Student: A lone tryptophan stands out in this target sequence, from a Pseudomonadota L-isoleucine-4-hydroxylase. How does the starting minibinder meet it?

Target: MTDIAILGDRLTKDHHYAIDIHQFRVKTQSGRESPTTSGIHQDGQDWIFMHFIHSHNTEPVISEVHATADEAPPLLHTALEYFLETLIINDKRLYHRASNVRQISPTNMAYRDLLLVTFRQLPEQQKS

Starting binder: MSIIDKLKEKYPVEIVAEFGDIPLAVYIKTAEALAELLGMEDIEVEIDPESASPWEYYEISEDIEEKSASAEITIKKR

Structure prediction before any mutation:
Amino acid sequence: MTDIAILGDRLTKDHHYAIDIHQFRVKTQSGRESPTTSGIHQDGQDWIFMHFIHSHNTEPVISEVHATADEAPPLLHTALEYFLETLIINDKRLYHRASNVRQISPTNMAYRDLLLVTFRQLPEQQKS
Amino acid sequence: MSIIDKLKEKYPVEIVAEFGDIPLAVYIKTAEALAELLGMEDIEVEIDPESASPWEYYEISEDIEEKSASAEITIKKR
């Protein structure tokens, strides 16, 4: 009963979002490491859904979720490795980073595919 | 097996189509997941068809390729 009253107040209005969908392929070859991100950061979104799609010839890429942008032990440290395995991040409260893409075998190109879906809340009461 | 074929095994056929339709399926499914995460019930997801962009390819750098699309949506209580 208590939860119904709280949700009712928050859910009586429409919620408008800009949604962006990105499929990224990060590649590397010739023993080079390819960066996935440039450090512990936020993307300026409200929510990020990060879906693993596929990889070839890559060492596991480690995803980290942090409480701040400072170097410190992460709140979450995991490898997304299975099709549609998902990490959901509150991008207004938390920070994130992923390790570089590295080849397992130096003789083949390596790549990793992610599907990112980001939500950015739009002004609800822009006009009346 | 292509990524589209894999998606077709997991989702209803109307959601998993060629690149032109895959953004719609992702919009709906992720908006529903977000609503669930936020504790919303009996919701409807509306996509503004005027806001929807095509699914386009970009080379971001030598090492990074991107396909992307965007839209505006509304999550409403039904």

Tutor: Leucines from the binder's second helix rest against that residue, Trp47, while the binder's fifth strand pairs with the target strand running from His15 to Lys27. All structures and binding effects here are predictions, not experimental findings.

Student: True or false: the binder substitution Glu72→Tyr weakens predicted binding.

Tutor: False; it barely shifts. On the fifth strand, the glutamate touches the target's Leu122, and tyrosine also reaches Ala18. The extra reach brings no clear benefit, so the starting design remains the incumbent, our best so far.

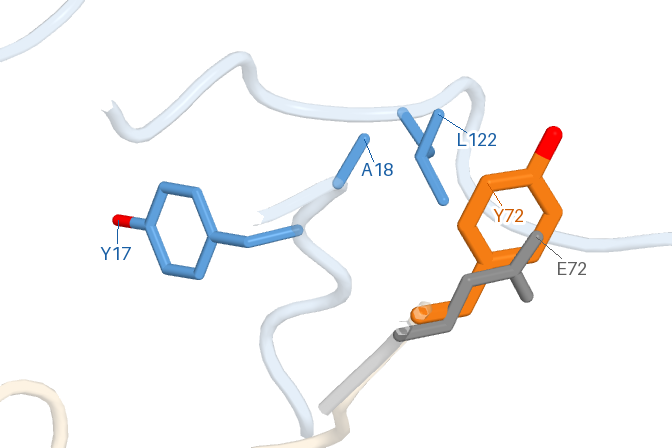
Glu72→Tyr beside target Tyr17, Ala18 and Leu122, with the old side chain gray, the new one orange and target residues blue. Throughout, dashed lines are the polar contacts of just the one model drawn; the text follows the consensus of the predictions, so the two can differ.

Student: Say whether Ile22→Lys raises predicted binding.

Tutor: It does, and this variant becomes the incumbent. Neither side chain at this second-strand position holds a steady target contact, but the pose shifts. Binder Val16 gains the target's Val65, Leu75 and Leu76, while binder Val26 leaves target Ile21 and Leu115. The benefit probably comes from this repositioning.

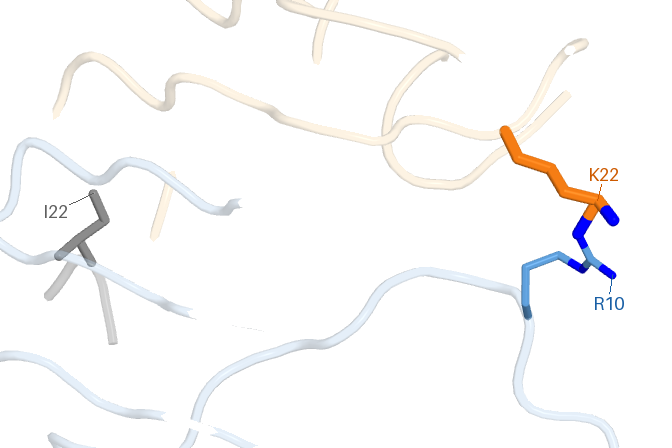
Ile22→Lys near target Arg10, with the old binder laid onto the new pose.

Student: Is the variant with Leu24→Phe and Ile73→Phe predicted to bind more strongly?

Tutor: No, it appears to bind far more weakly, and is dropped. On the second strand, Phe24 trades the target's Leu94 for Arg10. On the fifth, Phe73 keeps target Ile19 and adds Ile4, Tyr17 and Phe119. Backbone hydrogen bonds survive at both positions. The rings may be too bulky, but neither can be blamed individually.

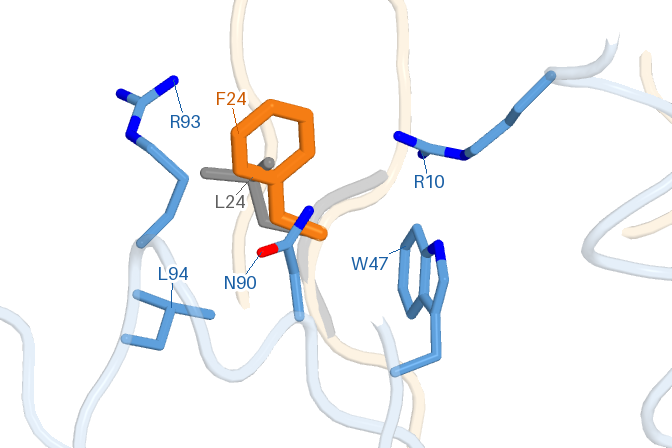
Leu24→Phe among target Arg10, Trp47, Asn90, Arg93 and Leu94.

Student: True or false: Ile28→Val with Ala71→Leu weakens predicted binding.

Tutor: True, so the incumbent stays. Binder positions 28 and 71, on the second and fifth strands, keep their backbone bonds to the target's Thr86 and Ile19, and Leu71 adds side-chain contact with Ile19. These contacts don't explain the loss.

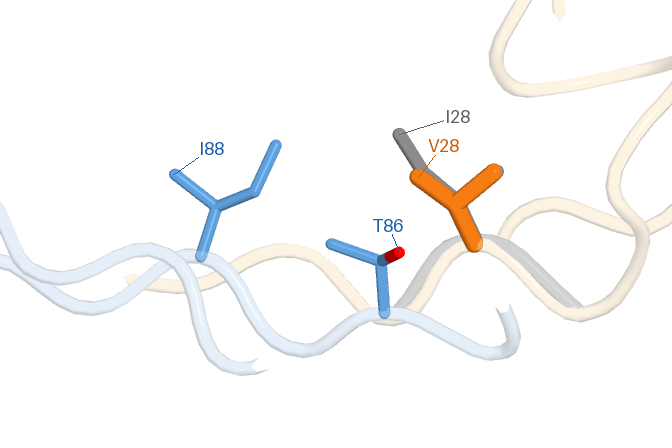
Ile28→Val beside target Thr86 and Ile88.

Student: Say whether Val26→Tyr with Lys67→Leu raises predicted binding.

Tutor: It doesn't; it lowers it sharply, and the pair is discarded. Tyr26 retains valine's backbone bond to the target's Ile88, leans against that residue and hydrogen-bonds to Arg10. Leu67, on the fifth strand, retains lysine's backbone bond to target Gln23. Binder Glu62 loses its salt bridge to target Arg32. Crowding by the tyrosine is plausible, though unproven.

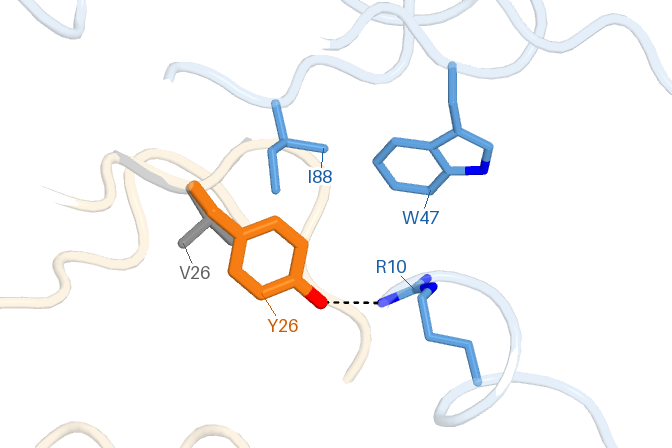
Val26→Tyr among target Arg10, Trp47 and Ile88.

Student: Is the Phe19→Leu variant predicted to bind more strongly?

Tutor: No, it appears comparable, and phenylalanine stays. This first-strand ring lies against the target's Arg93, which leucine only grazes, so that contact seems to contribute little.

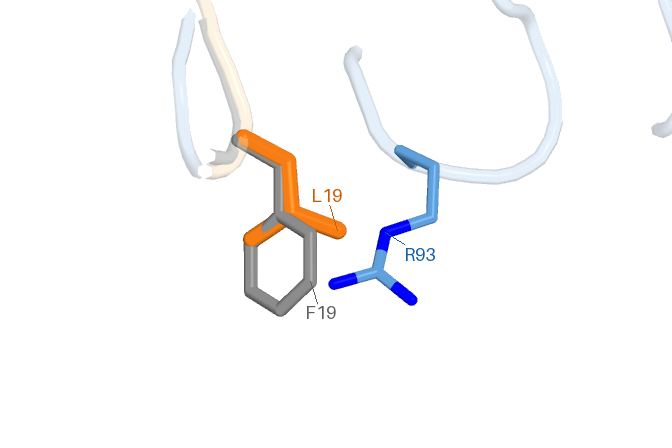
Phe19→Leu beside target Arg93.

Student: True or false: Glu62→Pro weakens predicted binding.

Tutor: False; it hardly moves, and the incumbent holds. This loop glutamate forms a salt bridge with the target's Arg32, whereas proline just brushes Lys27. The bridge looks dispensable, as charge pairs exposed to water often are.

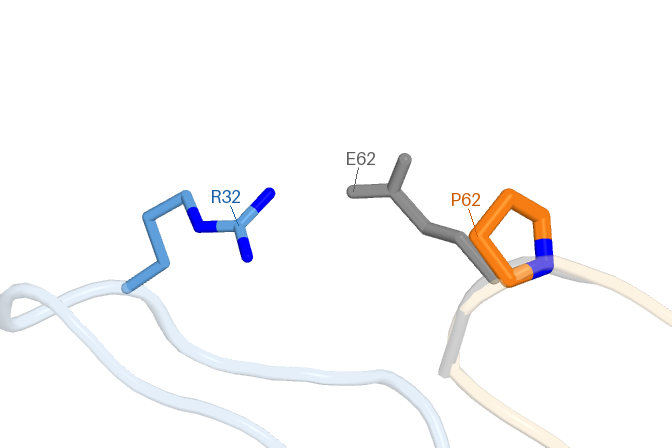
Glu62→Pro near target Arg32.

Student: Say whether Ile73→Thr raises predicted binding.

Tutor: It doesn't; it lowers it, so isoleucine stays. Ile73 bonds through its backbone to the target's Tyr17 and nestles against Ile19. Threonine loses both and only skims Met1 as the pose shifts, while binder Trp55 and Ile60 leave target Ile21 and Phe24. A smaller, polar side chain apparently cannot anchor this strand.

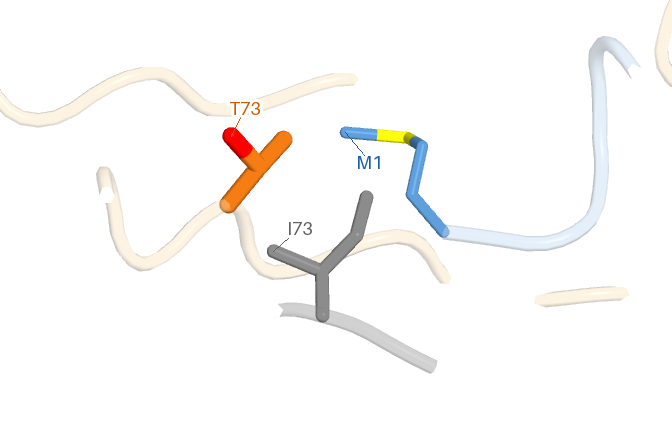
Ile73→Thr and target Met1, with the old binder laid onto the new pose.

Student: Is the Ser70→Tyr variant predicted to bind more strongly?

Tutor: No, it appears about equal, and is not kept. On the fifth strand, serine touches the target's Asp20, while tyrosine contacts Ala18 instead. There seems to be room for a ring but no reward for one.

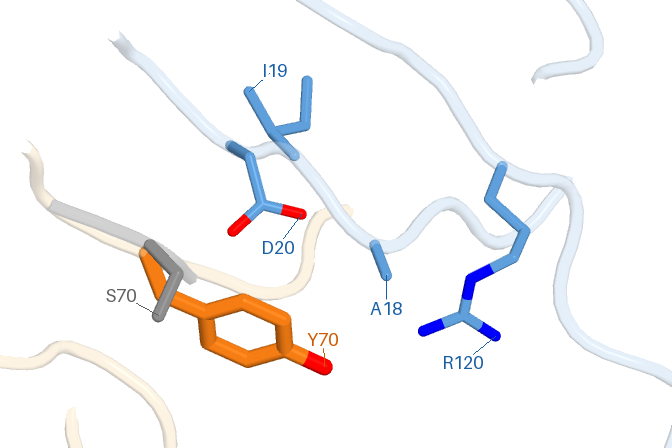
Ser70→Tyr near target Ala18, Ile19, Asp20 and Arg120.

Student: True or false: Lys67→Leu with Glu72→Val weakens predicted binding.

Tutor: False, it strengthens it, and both substitutions enter the incumbent. Position 67 still bonds to the backbone of the target's Gln23, and position 72 still touches Leu122. Binder Tyr27 gains a hydrogen bond to target Thr78, but that also appears in variants that fare no better. Valine favors strands and suits a leucine neighbor, which may help, though the credit can't be divided. Leu67's presence here does cast suspicion on Tyr26 in the earlier pairing.

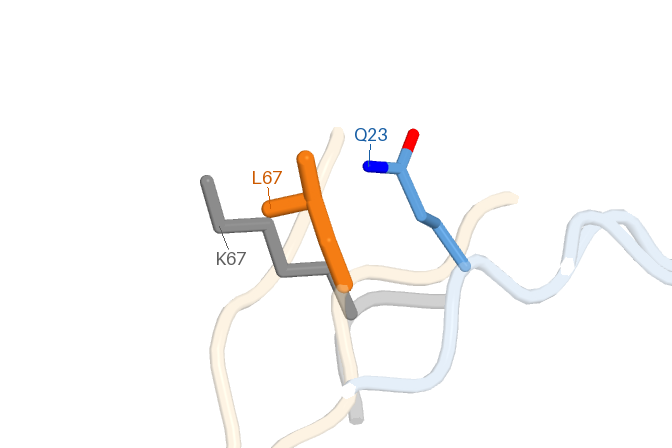
Lys67→Leu beside target Gln23.

Student: Say whether Leu37→Phe raises predicted binding.

Tutor: It doesn't; binding is flat, and leucine stays. From the second helix, leucine lightly touches the target's Ile88, whereas phenylalanine settles against both Ile88 and Ile6. More hydrophobic contact is evidently not enough here.

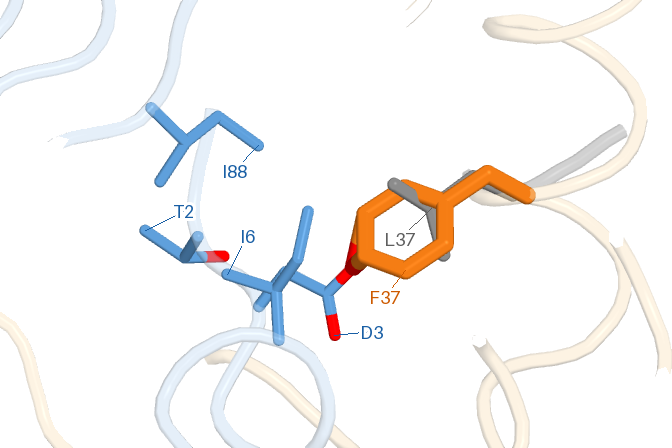
Leu37→Phe near target Thr2, Asp3, Ile6 and Ile88.

Student: Is Phe19→Leu predicted to bind more strongly on the present incumbent?

Tutor: No, it again appears comparable and is left out. This time leucine makes the firmer contact with the target's Arg93, and binder Ile60 loses target Phe24. Whichever residue sits closer to the arginine, the outcome is much the same.

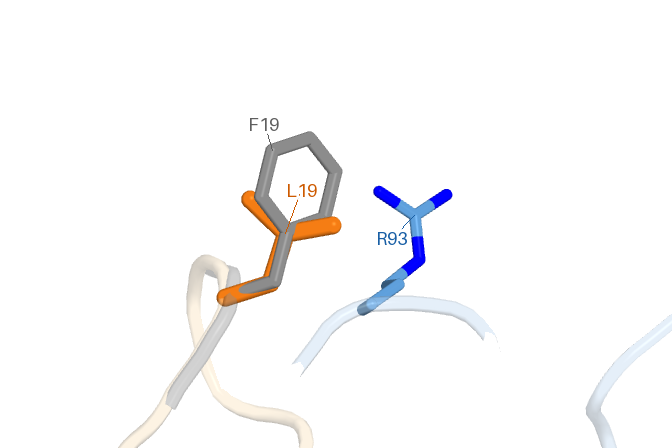
Phe19→Leu next to target Arg93.

Student: True or false: Leu24→Thr weakens predicted binding.

Tutor: False; it changes little, and the incumbent stands. Threonine gives up leucine's contacts with the target's Arg93 and Leu94 but still touches Asn90 and bonds to its backbone. Binder Lys22 gains a salt bridge to target Asp3, and binder Glu41 reaches target Ile6 and Gly8. These may compensate, or the backbone bond may be what matters most.

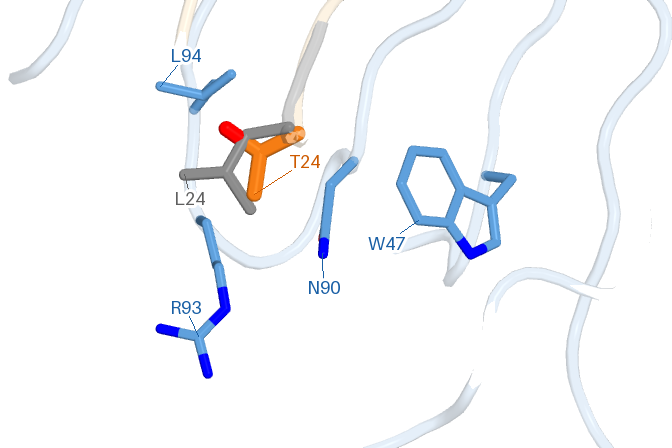
Leu24→Thr among target Trp47, Asn90, Arg93 and Leu94.

Student: Say whether Ala25→Gly with Leu37→Phe raises predicted binding.

Tutor: It doesn't; binding stays level, and neither is kept. On the second strand, alanine grazes the target's Val65, Ile88, Ile89 and Leu94, and glycine loses only Val65. Phe37, like the leucine, merely skims target Ile88 here. The alanine's methyl group seems to add little.

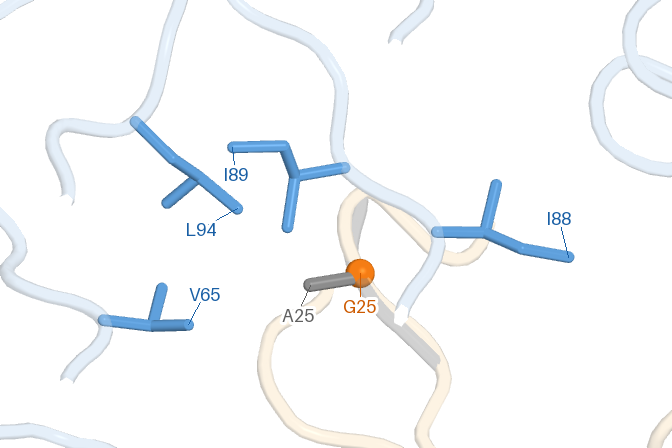
Ala25→Gly near target Val65, Ile88, Ile89 and Leu94.

Student: Is the Glu41→Leu variant predicted to bind more strongly?

Tutor: Yes, it appears to, and it becomes the incumbent. This loop glutamate has a faint contact with the target's Thr2, and leucine an equally faint one with Leu7. Removing a charge near hydrophobic residues may help, but such light contacts don't establish the cause.

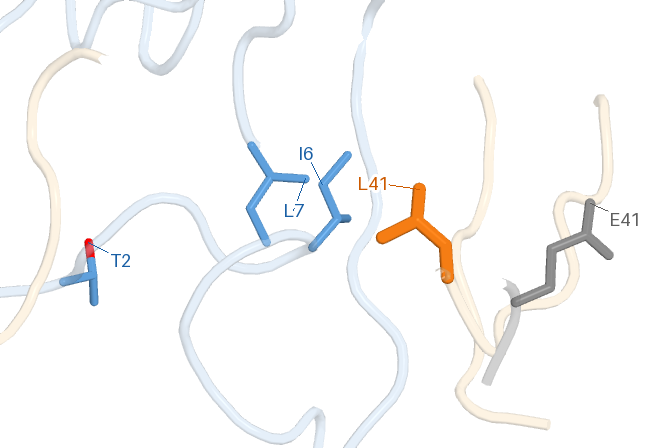
Glu41→Leu near target Thr2, Ile6 and Leu7.

Student: True or false: Tyr27→Pro with Glu65→Asn weakens predicted binding.

Tutor: True, and severely, so both are rejected. Tyr27, on the second strand, covers the target's Leu76, Thr78, Leu80 and Leu87 and hydrogen-bonds to Glu85; proline keeps only Leu76. On the fifth strand, Asn65 preserves the backbone bond to target Arg25 but replaces the salt bridge to Lys27 with a hydrogen bond. Binder Leu34 also loses target His51 and Leu84. Proline, which disrupts strands, is the likelier culprit, though both changes could matter.

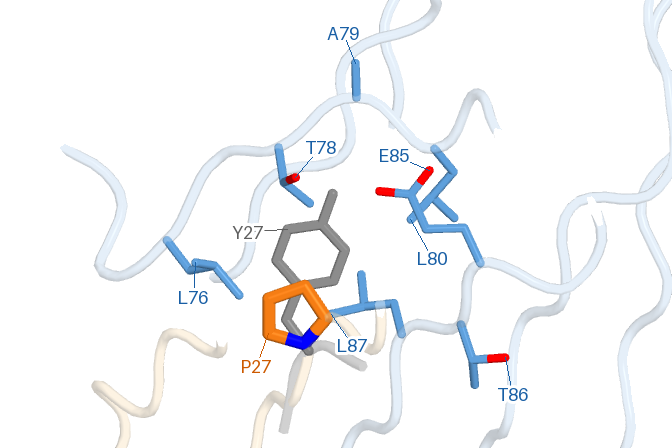
Tyr27→Pro near target Leu76, Thr78, Leu80, Glu85 and Leu87.

Student: Say whether Ala25→Ile with Val26→Met raises predicted binding.

Tutor: It doesn't; it lowers it greatly, and the incumbent stays. Ile25 presses against the target's Val65, Leu75, Leu76 and Leu94, and Met26 adds side-chain contact with Ile88. Meanwhile, binder Val16 loses target Val65 and Leu75, and binder Tyr27 loses target Leu76. The added bulk seems to displace useful neighbors.

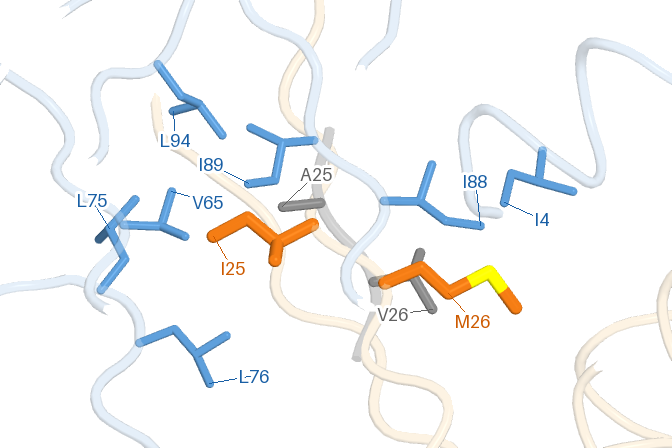
Ala25→Ile and Val26→Met among target Ile4, Val65, Leu75, Leu76, Ile88, Ile89 and Leu94.

Student: Which design is best overall?

Tutor: The one carrying Ile22→Lys, Glu41→Leu, Lys67→Leu and Glu72→Val. It is predicted to bind far better than the start, with a confidently modelled interface in which Lys22 forms a salt bridge to the target's Asp9.

Final binder: MSIIDKLKEKYPVEIVAEFGDKPLAVYIKTAEALAELLGMLDIEVEIDPESASPWEYYEISEDIEELSASAVITIKKR

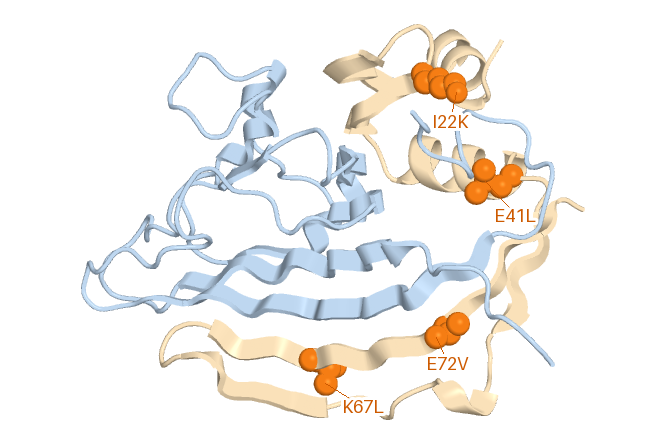
The whole final complex, with the target pale blue, the binder pale orange and side chains that differ from the start as orange spheres.

Student: What does this target want from a binder?

Tutor: The predictions favor backbone pairing along two target strands: binder residues 63 to 75 against target His15 to Lys27, and binder residues 24 to 28 against target Thr86 to Asn90. They favor a hydrophobic isoleucine at binder position 73, against target Ile19, and probably tyrosine at 27, over the patch around target Leu76 and Leu87. Binder Val16 and Leu34 add hydrophobic contacts, and Glu65 pairs with target Lys27.

At the margins, they favor lysine at binder position 22, leucine at 41, and leucine at 67 together with valine at 72. Positions 19, 37, 62 and 70 tolerate the alternatives tried. They argue against threonine at 73 and, less certainly because these substitutions come in pairs, against proline at 27, phenylalanine at 24 or 73, valine at 28 with leucine at 71, and larger side chains at 25 and 26, where extra contacts accompany weaker predicted binding.